Engineer: The target is a bacterial protein of the nuclear transport factor 2 family: MQRLIPLLLVVFMTACAGTSPHNTTQTQSSGGKNTPSYVVTKFLDAFVKNDFGTAFKYIHSNATDRQGYVSRMKNLVEQSNNRITNFNLMGTRIIGDIAYAIVELEIQETLSGGNTNIRYTKNQYELTTFDGKWKIVKDHGCVENCTDKKG
The starting design is a 72-residue minibinder: DEEREKALEKLYEFLMKALEEGDYNGQPGVGEEEVRSLIESRSPEDLRLAAIYLYAAQLISDEEYKEAMKLF

In silico complex, binder last:
């Protein structure tokens, strides 16, 4: 079990910008949104809105840059006829520098003929820290109620 | 069509290799086991979806994706 951070002290006595080195003992500051649950939430908030550039901020990838990610995620949504339309964060667990999050995803499939089908999956996300910041490193996929979308 | 069936078999082998040799980080809503199941289904529609997911995950190149999609 590990907290990311040491932390924040006497912020209200200082007009300082609130950078981490300035804080004496930090649990939370204006930059204290560095938690697994916050990161997963912001990633999925962006992804649901097709703001893949913002979503890229919350993942760690050695395989692509921001523009490559945006291009391939647009292709994914357009070509699969599937998109995530909502989510519910079920819980997180932190183990040292690794965290896991269980998220229920609402997935809409557009069928031939224009009708839609909605399904739900529970996915496990894995996160780790890079330079003291949590990033998503893997979507392990469905861990419950995993169904084939073929109908 | 025997030629199309052979091309799909080659695609199956290519996608399975890409999945096994790559580090599939997952896409929102689609994990490695779901992609593996699509490939192992061998149906043309499932192979198409698997290629889309592997391309999104950066496990196949732009050129490889373009070639795969010509079968569909």
């Amino acid at each position: 079990m590990q907290r990311l951070i040491p932390l924040l002290l006497v912020v209200f006595m200082t007009a300082c910008a609130g950078t981490s080195p300035h804080n004496t003992t930090q649990t939370q500051s204006s930059g204290g949104k560095n938690t697994p649950s916050y990161v997963v939430t912001k990633f999925l908030d962006a992804f649901v809105k097709n703001d893949f550039g913002t979503a890229f901020k919350y993942i760690h990838s050695n395989a692509t840059d921001r523009q490559g990610y945006v291009s391939r995620m647009k292709n994914l949504v357009e070509q699969s006829n599937n998109r995530i339309t909502n989510f519910n964060l079920m819980g997180t667990r932190i183990i040292g520098d690794i965290a896991y999050a269980i998220v229920e995803l609402e997935i809409q499939e557009t069928l031939s003929g224009g009708n839609t089908n909605i399904r739900y999956t529970k996915n496990q996300y894995e996160l780790t820290t890079f330079d003291g910041k949590w990033k998503i490193v893997k979507d392990h996929g469905c861990v419950e109620n995993c169904t084939d979308k073929k109908g | 069509d025997e030629e199309r069936e052979k091309a799909l078999e080659k695609l199956y082998e290519f996608l399975m290799k890409a999945l096994e040799e790559g580090d599939y980080n997952g896409q929102p809503g689609v994990g490695e086991e779901e992609v593996r199941s699509l490939i192992e289904s061998r149906s043309p529609e499932d192979l198409r979806l698997a290629a889309i997911y592997l391309y999104a995950a950066q496990l196949i190149s732009d050129e490889e994706y373009k070639e795969a999609m010509k079968l569909f």
How does it sit?

Analyst: Its third helix lies along the target helix carrying R72, N75, L76, Q79 and S80. A binder loop sets P28 against the target's F47 and I84 and hydrogen bonds to target strand residue D139. All structures here, and all effects on binding, are computed rather than measured.

Engineer: The first trial is Y53M. In the binder's third helix, Y53 rests against the target's L76.

Analyst: That is predicted to diminish binding sharply. Methionine only grazes L76, the pose shifts, and binder Y65 no longer lies against target N75. A flexible chain probably cannot replace the ring's broad support. The starting design remains the template.

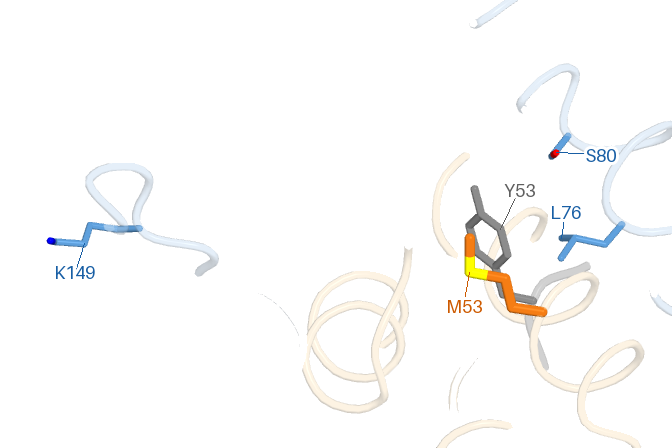
Y53M near target L76, S80 and K149, with the old side chain gray, the new one orange and target residues blue. In every panel, a dashed line is a polar contact in that particular model; a bond that most other predictions lack is treated as absent in the text.

Engineer: What about P28F, at the loop proline touching the target's F47 and I84?

Analyst: A predicted gain, so it becomes the template. Phenylalanine keeps both neighbors and reaches the target's L76, V77, N82 and R83. The larger ring likely fills a mostly hydrophobic hollow that proline leaves partly empty.

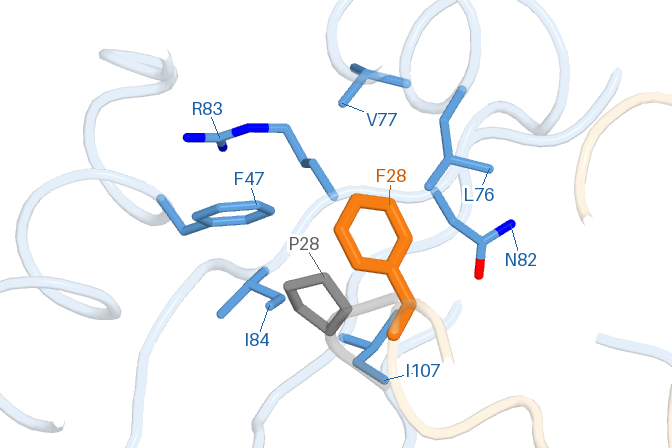
P28F with target F47, L76, V77, N82, R83, I84 and I107.

Engineer: And E33S? E33, in the binder's second helix, has no lasting contact with the target.

Analyst: Predicted binding is essentially unchanged. Serine makes no lasting contact either, so the charge here seems unimportant. The template stays.

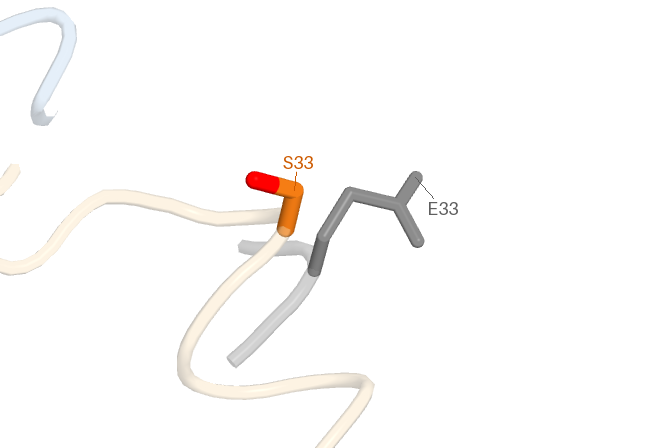
E33S, with no target residue near enough to draw.

Engineer: G26A changes a loop glycine whose backbone hydrogen bonds to that of target D139.

Analyst: The prediction stays about level, and the mutation is left out. Alanine keeps the bond and adds contact with D139, while binder Q58 gains a hydrogen bond to target S61. A methyl group appears to fit without helping much.

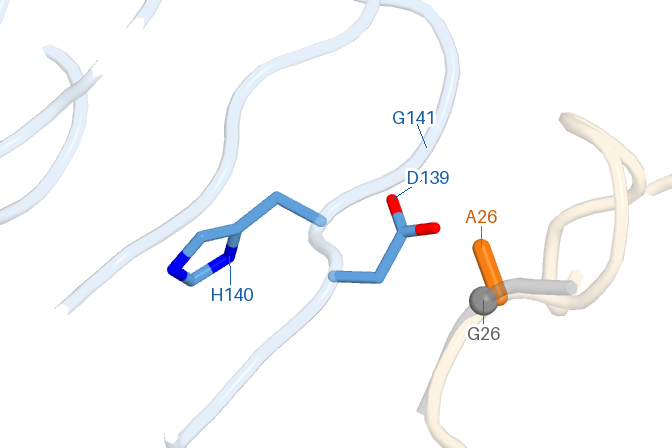
G26A beside target D139, H140 and G141.

Engineer: How does E45H fare? E45, in the third helix, only brushes the target's K150.

Analyst: There is no appreciable predicted change, so the template stands. Histidine has no steady partner on the target, which suggests that the glancing acid-lysine contact contributes little.

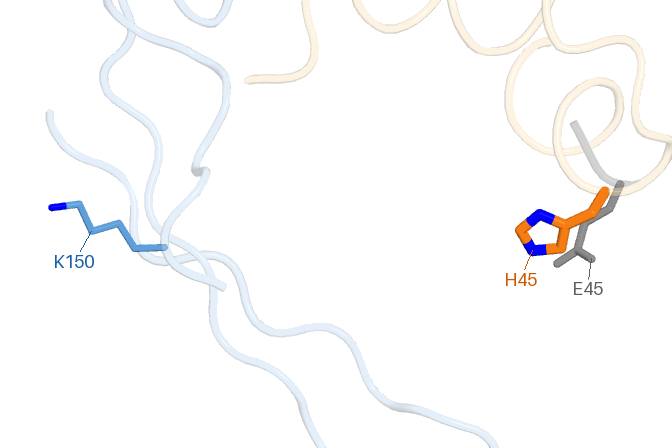
E45H near target K150.

Engineer: Further along that helix, L49 leans on the target's S80. What does L49V do?

Analyst: Binding is predicted to stay much the same, and leucine is retained. The shorter valine loses touch with S80, so contact with that small polar residue is probably worth little.

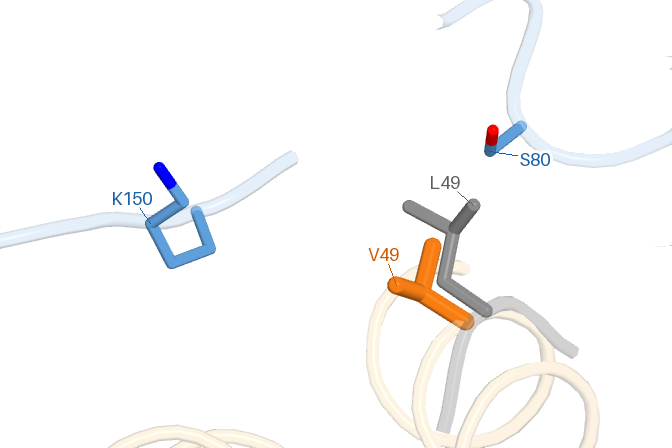
L49V with target S80 and K150.

Engineer: Next is L38W, in the second helix, where leucine makes marginal contact with target K150.

Analyst: A large predicted loss, and it is discarded. The variant has no reliably modelled position on the target, so contacts cannot explain the result. Tryptophan's bulk may disturb the binder's own packing.

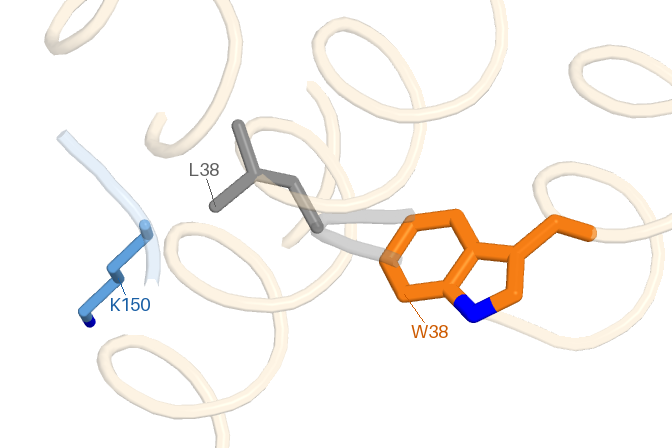
L38W laid onto the earlier design's pose, near target K150.

Engineer: What about L49I, again replacing the leucine against target S80?

Analyst: The predicted effect is neutral, leaving the template as it is. Isoleucine, like valine, gives up steady contact with the target, reinforcing the idea that the S80 contact is dispensable.

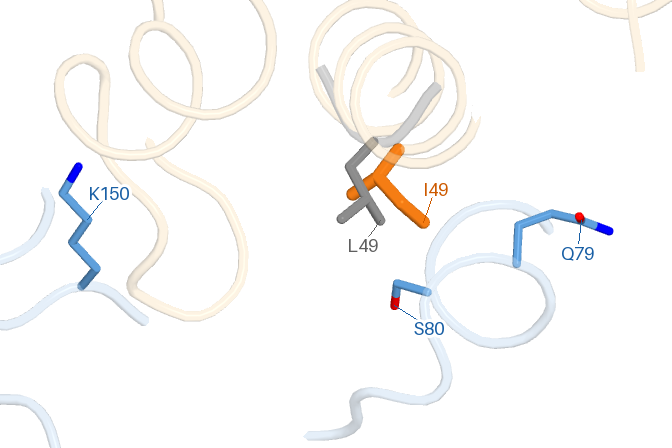
L49I with target Q79, S80 and K150.

Engineer: Y55 in the third helix lies against the target's R72 and N75, and its backbone hydrogen bonds to R72. What happens with Y55E?

Analyst: It is predicted to diminish binding greatly, so tyrosine stays. Glutamate keeps the R72 contacts and adds a salt bridge, but loses N75. The binder loop also rearranges, with G26 losing its bond to target D139. An exposed charge pair apparently cannot make up for a ring covering both helix residues.

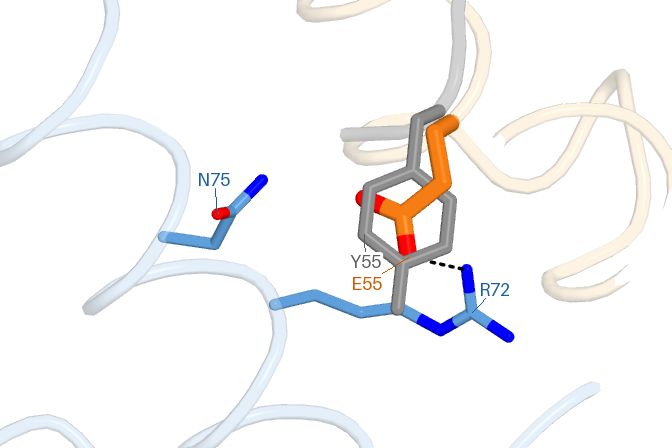
Y55E with target R72 and N75.

Engineer: Y53K puts lysine in place of the tyrosine resting on target L76.

Analyst: That brings a predicted loss and is not kept. Lysine scarcely reaches L76, and binder F28 loses contact with target N82 and R83. A flexible, charged chain is likely a poor cover for leucine.

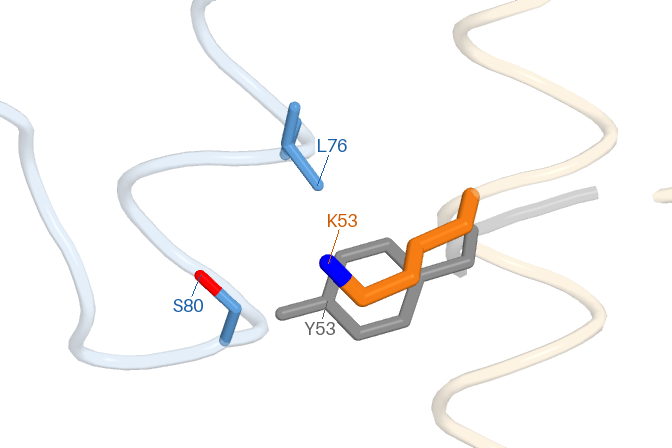
Y53K with target L76 and S80.

Engineer: And uncharged Y53Q, at the same contact with L76?

Analyst: This too is predicted to diminish binding, and the template holds. Glutamine hardly meets L76. Since hydrophobic, charged and neutral polar chains all fall away from it, the common cause is probably the missing ring.

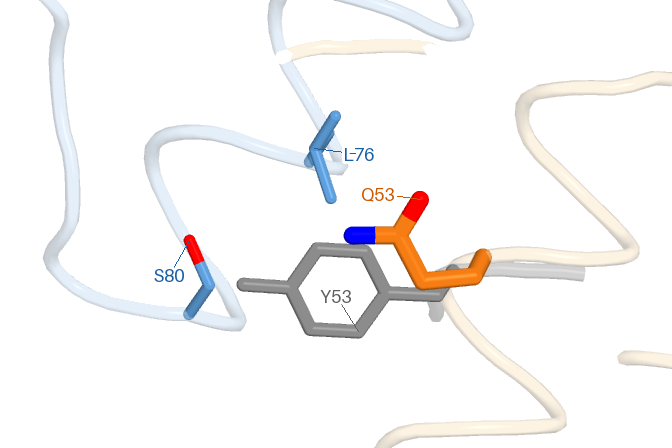
Y53Q with target L76 and S80.

Engineer: R48, in the third helix, hydrogen bonds to the target's Q79. What about R48D?

Analyst: The result is a predicted loss, so arginine remains. Aspartate makes no stable contact, and the binder loop trades some hydrogen bonds to the target strand for others. Aspartate is presumably too short for Q79, and it lacks arginine's donor groups.

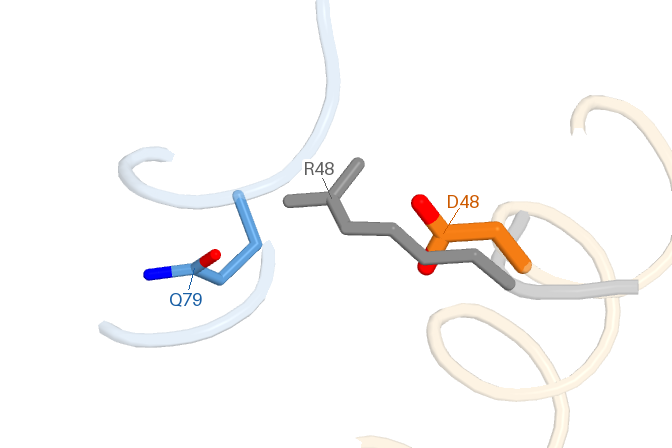
R48D with target Q79.

Engineer: Back in the loop, Q27 lightly touches the target's M73, L76 and D139. What does Q27Y do?

Analyst: It is predicted to boost binding and joins P28F in the template. Tyrosine settles against M73 and L76, although binder F28 loses target V77. The ring likely covers those hydrophobic side chains better than an amide does.

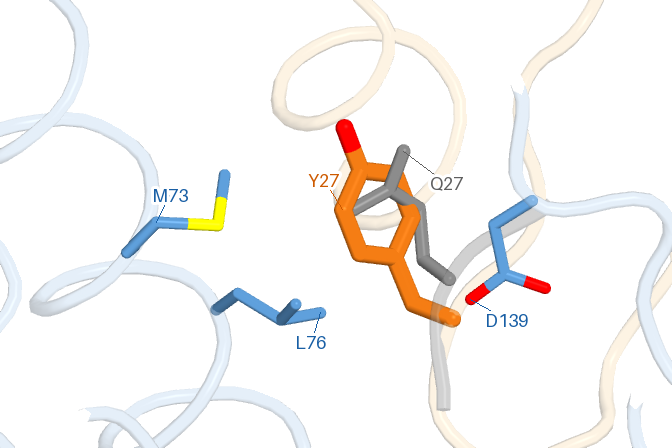
Q27Y with target M73, L76 and D139.

Engineer: Now F28K. F28 sits among the target's F47, L76, N82, R83, I84 and I107, with a backbone hydrogen bond to R119.

Analyst: Predicted binding falls steeply, and phenylalanine stays. No dependable arrangement of the complex emerges, so there are no new contacts to interpret. Burying a charge in that largely hydrophobic hollow would plausibly be costly.

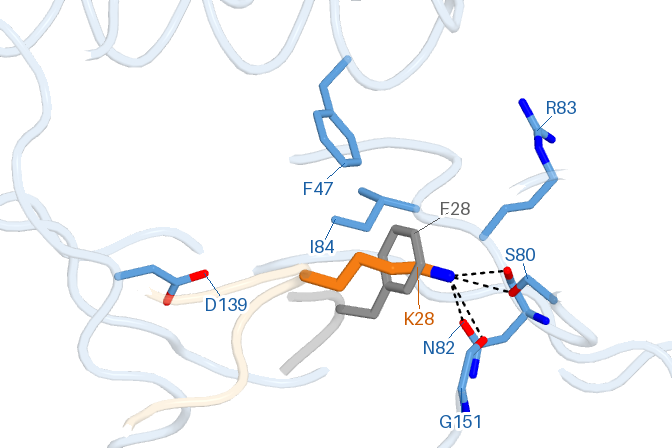
F28K with target F47, S80, N82, R83, I84, D139 and G151.

Engineer: Y24F removes the hydroxyl from a loop tyrosine whose backbone hydrogen bonds to target K138.

Analyst: This gives a predicted gain and is carried into the template. Phenylalanine loses that bond and only skims K138, so its contacts do not explain the improvement.

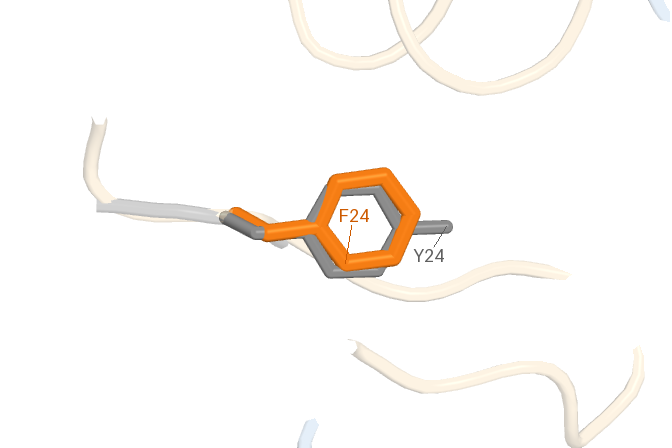
Y24F, with no target residue near enough to draw.

Engineer: F28Y adds a hydroxyl. In this template, F28 touches target L76, N82, R83, I84 and I107, and its backbone bonds to R119.

Analyst: The predicted loss is large, and the mutation is dropped. Tyrosine keeps most of those neighbors and touches F47, but loses I107 and the R119 bond. The hollow probably has little room for an added polar group.

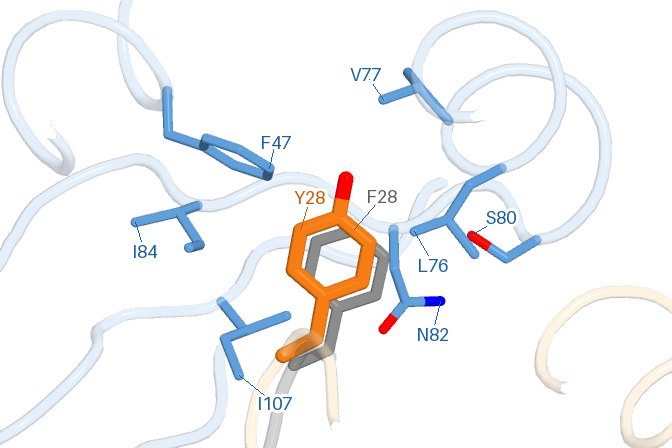
F28Y with target F47, L76, V77, S80, N82, I84 and I107.

Engineer: Which design comes out best overall?

Analyst: Y24F/Q27Y/P28F, with a confidently modelled interface and a large predicted gain over the start: DEEREKALEKLYEFLMKALEEGDFNGYFGVGEEEVRSLIESRSPEDLRLAAIYLYAAQLISDEEYKEAMKLF

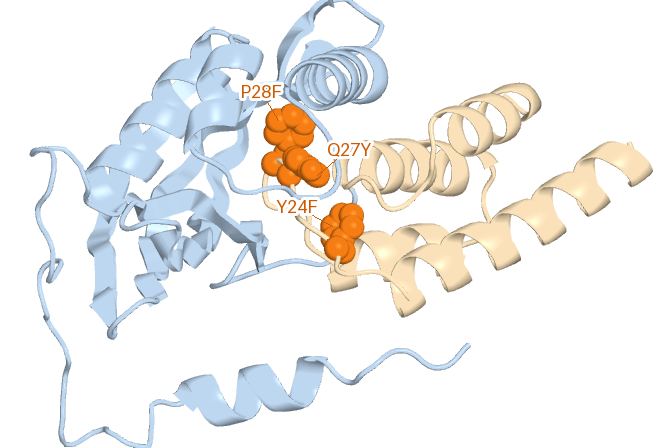
The final complex, with the target pale blue, the binder pale orange and side chains that differ from the start as orange spheres.

Engineer: What does this target want from a binder?

Analyst: The predictions favor aromatic rings around the target's L76: phenylalanine at binder position 28, in the hollow by I84 and I107, tyrosine at 27 against M73, and tyrosine at 53. They also favor tyrosine at 55 across target R72 and N75, arginine at 48 reaching Q79 and, for unclear reasons, phenylalanine at 24. The loop's backbone bonds to target D139 and binder D62's salt bridge with R72 complete the modelled interface, though no trial isolates their worth.

Binder positions 26, 33, 45 and 49 tolerate the substitutions tried. The predictions argue against a charge or hydroxyl at 28, flexible chains at 53, acids at 48 or 55, and tryptophan at 38.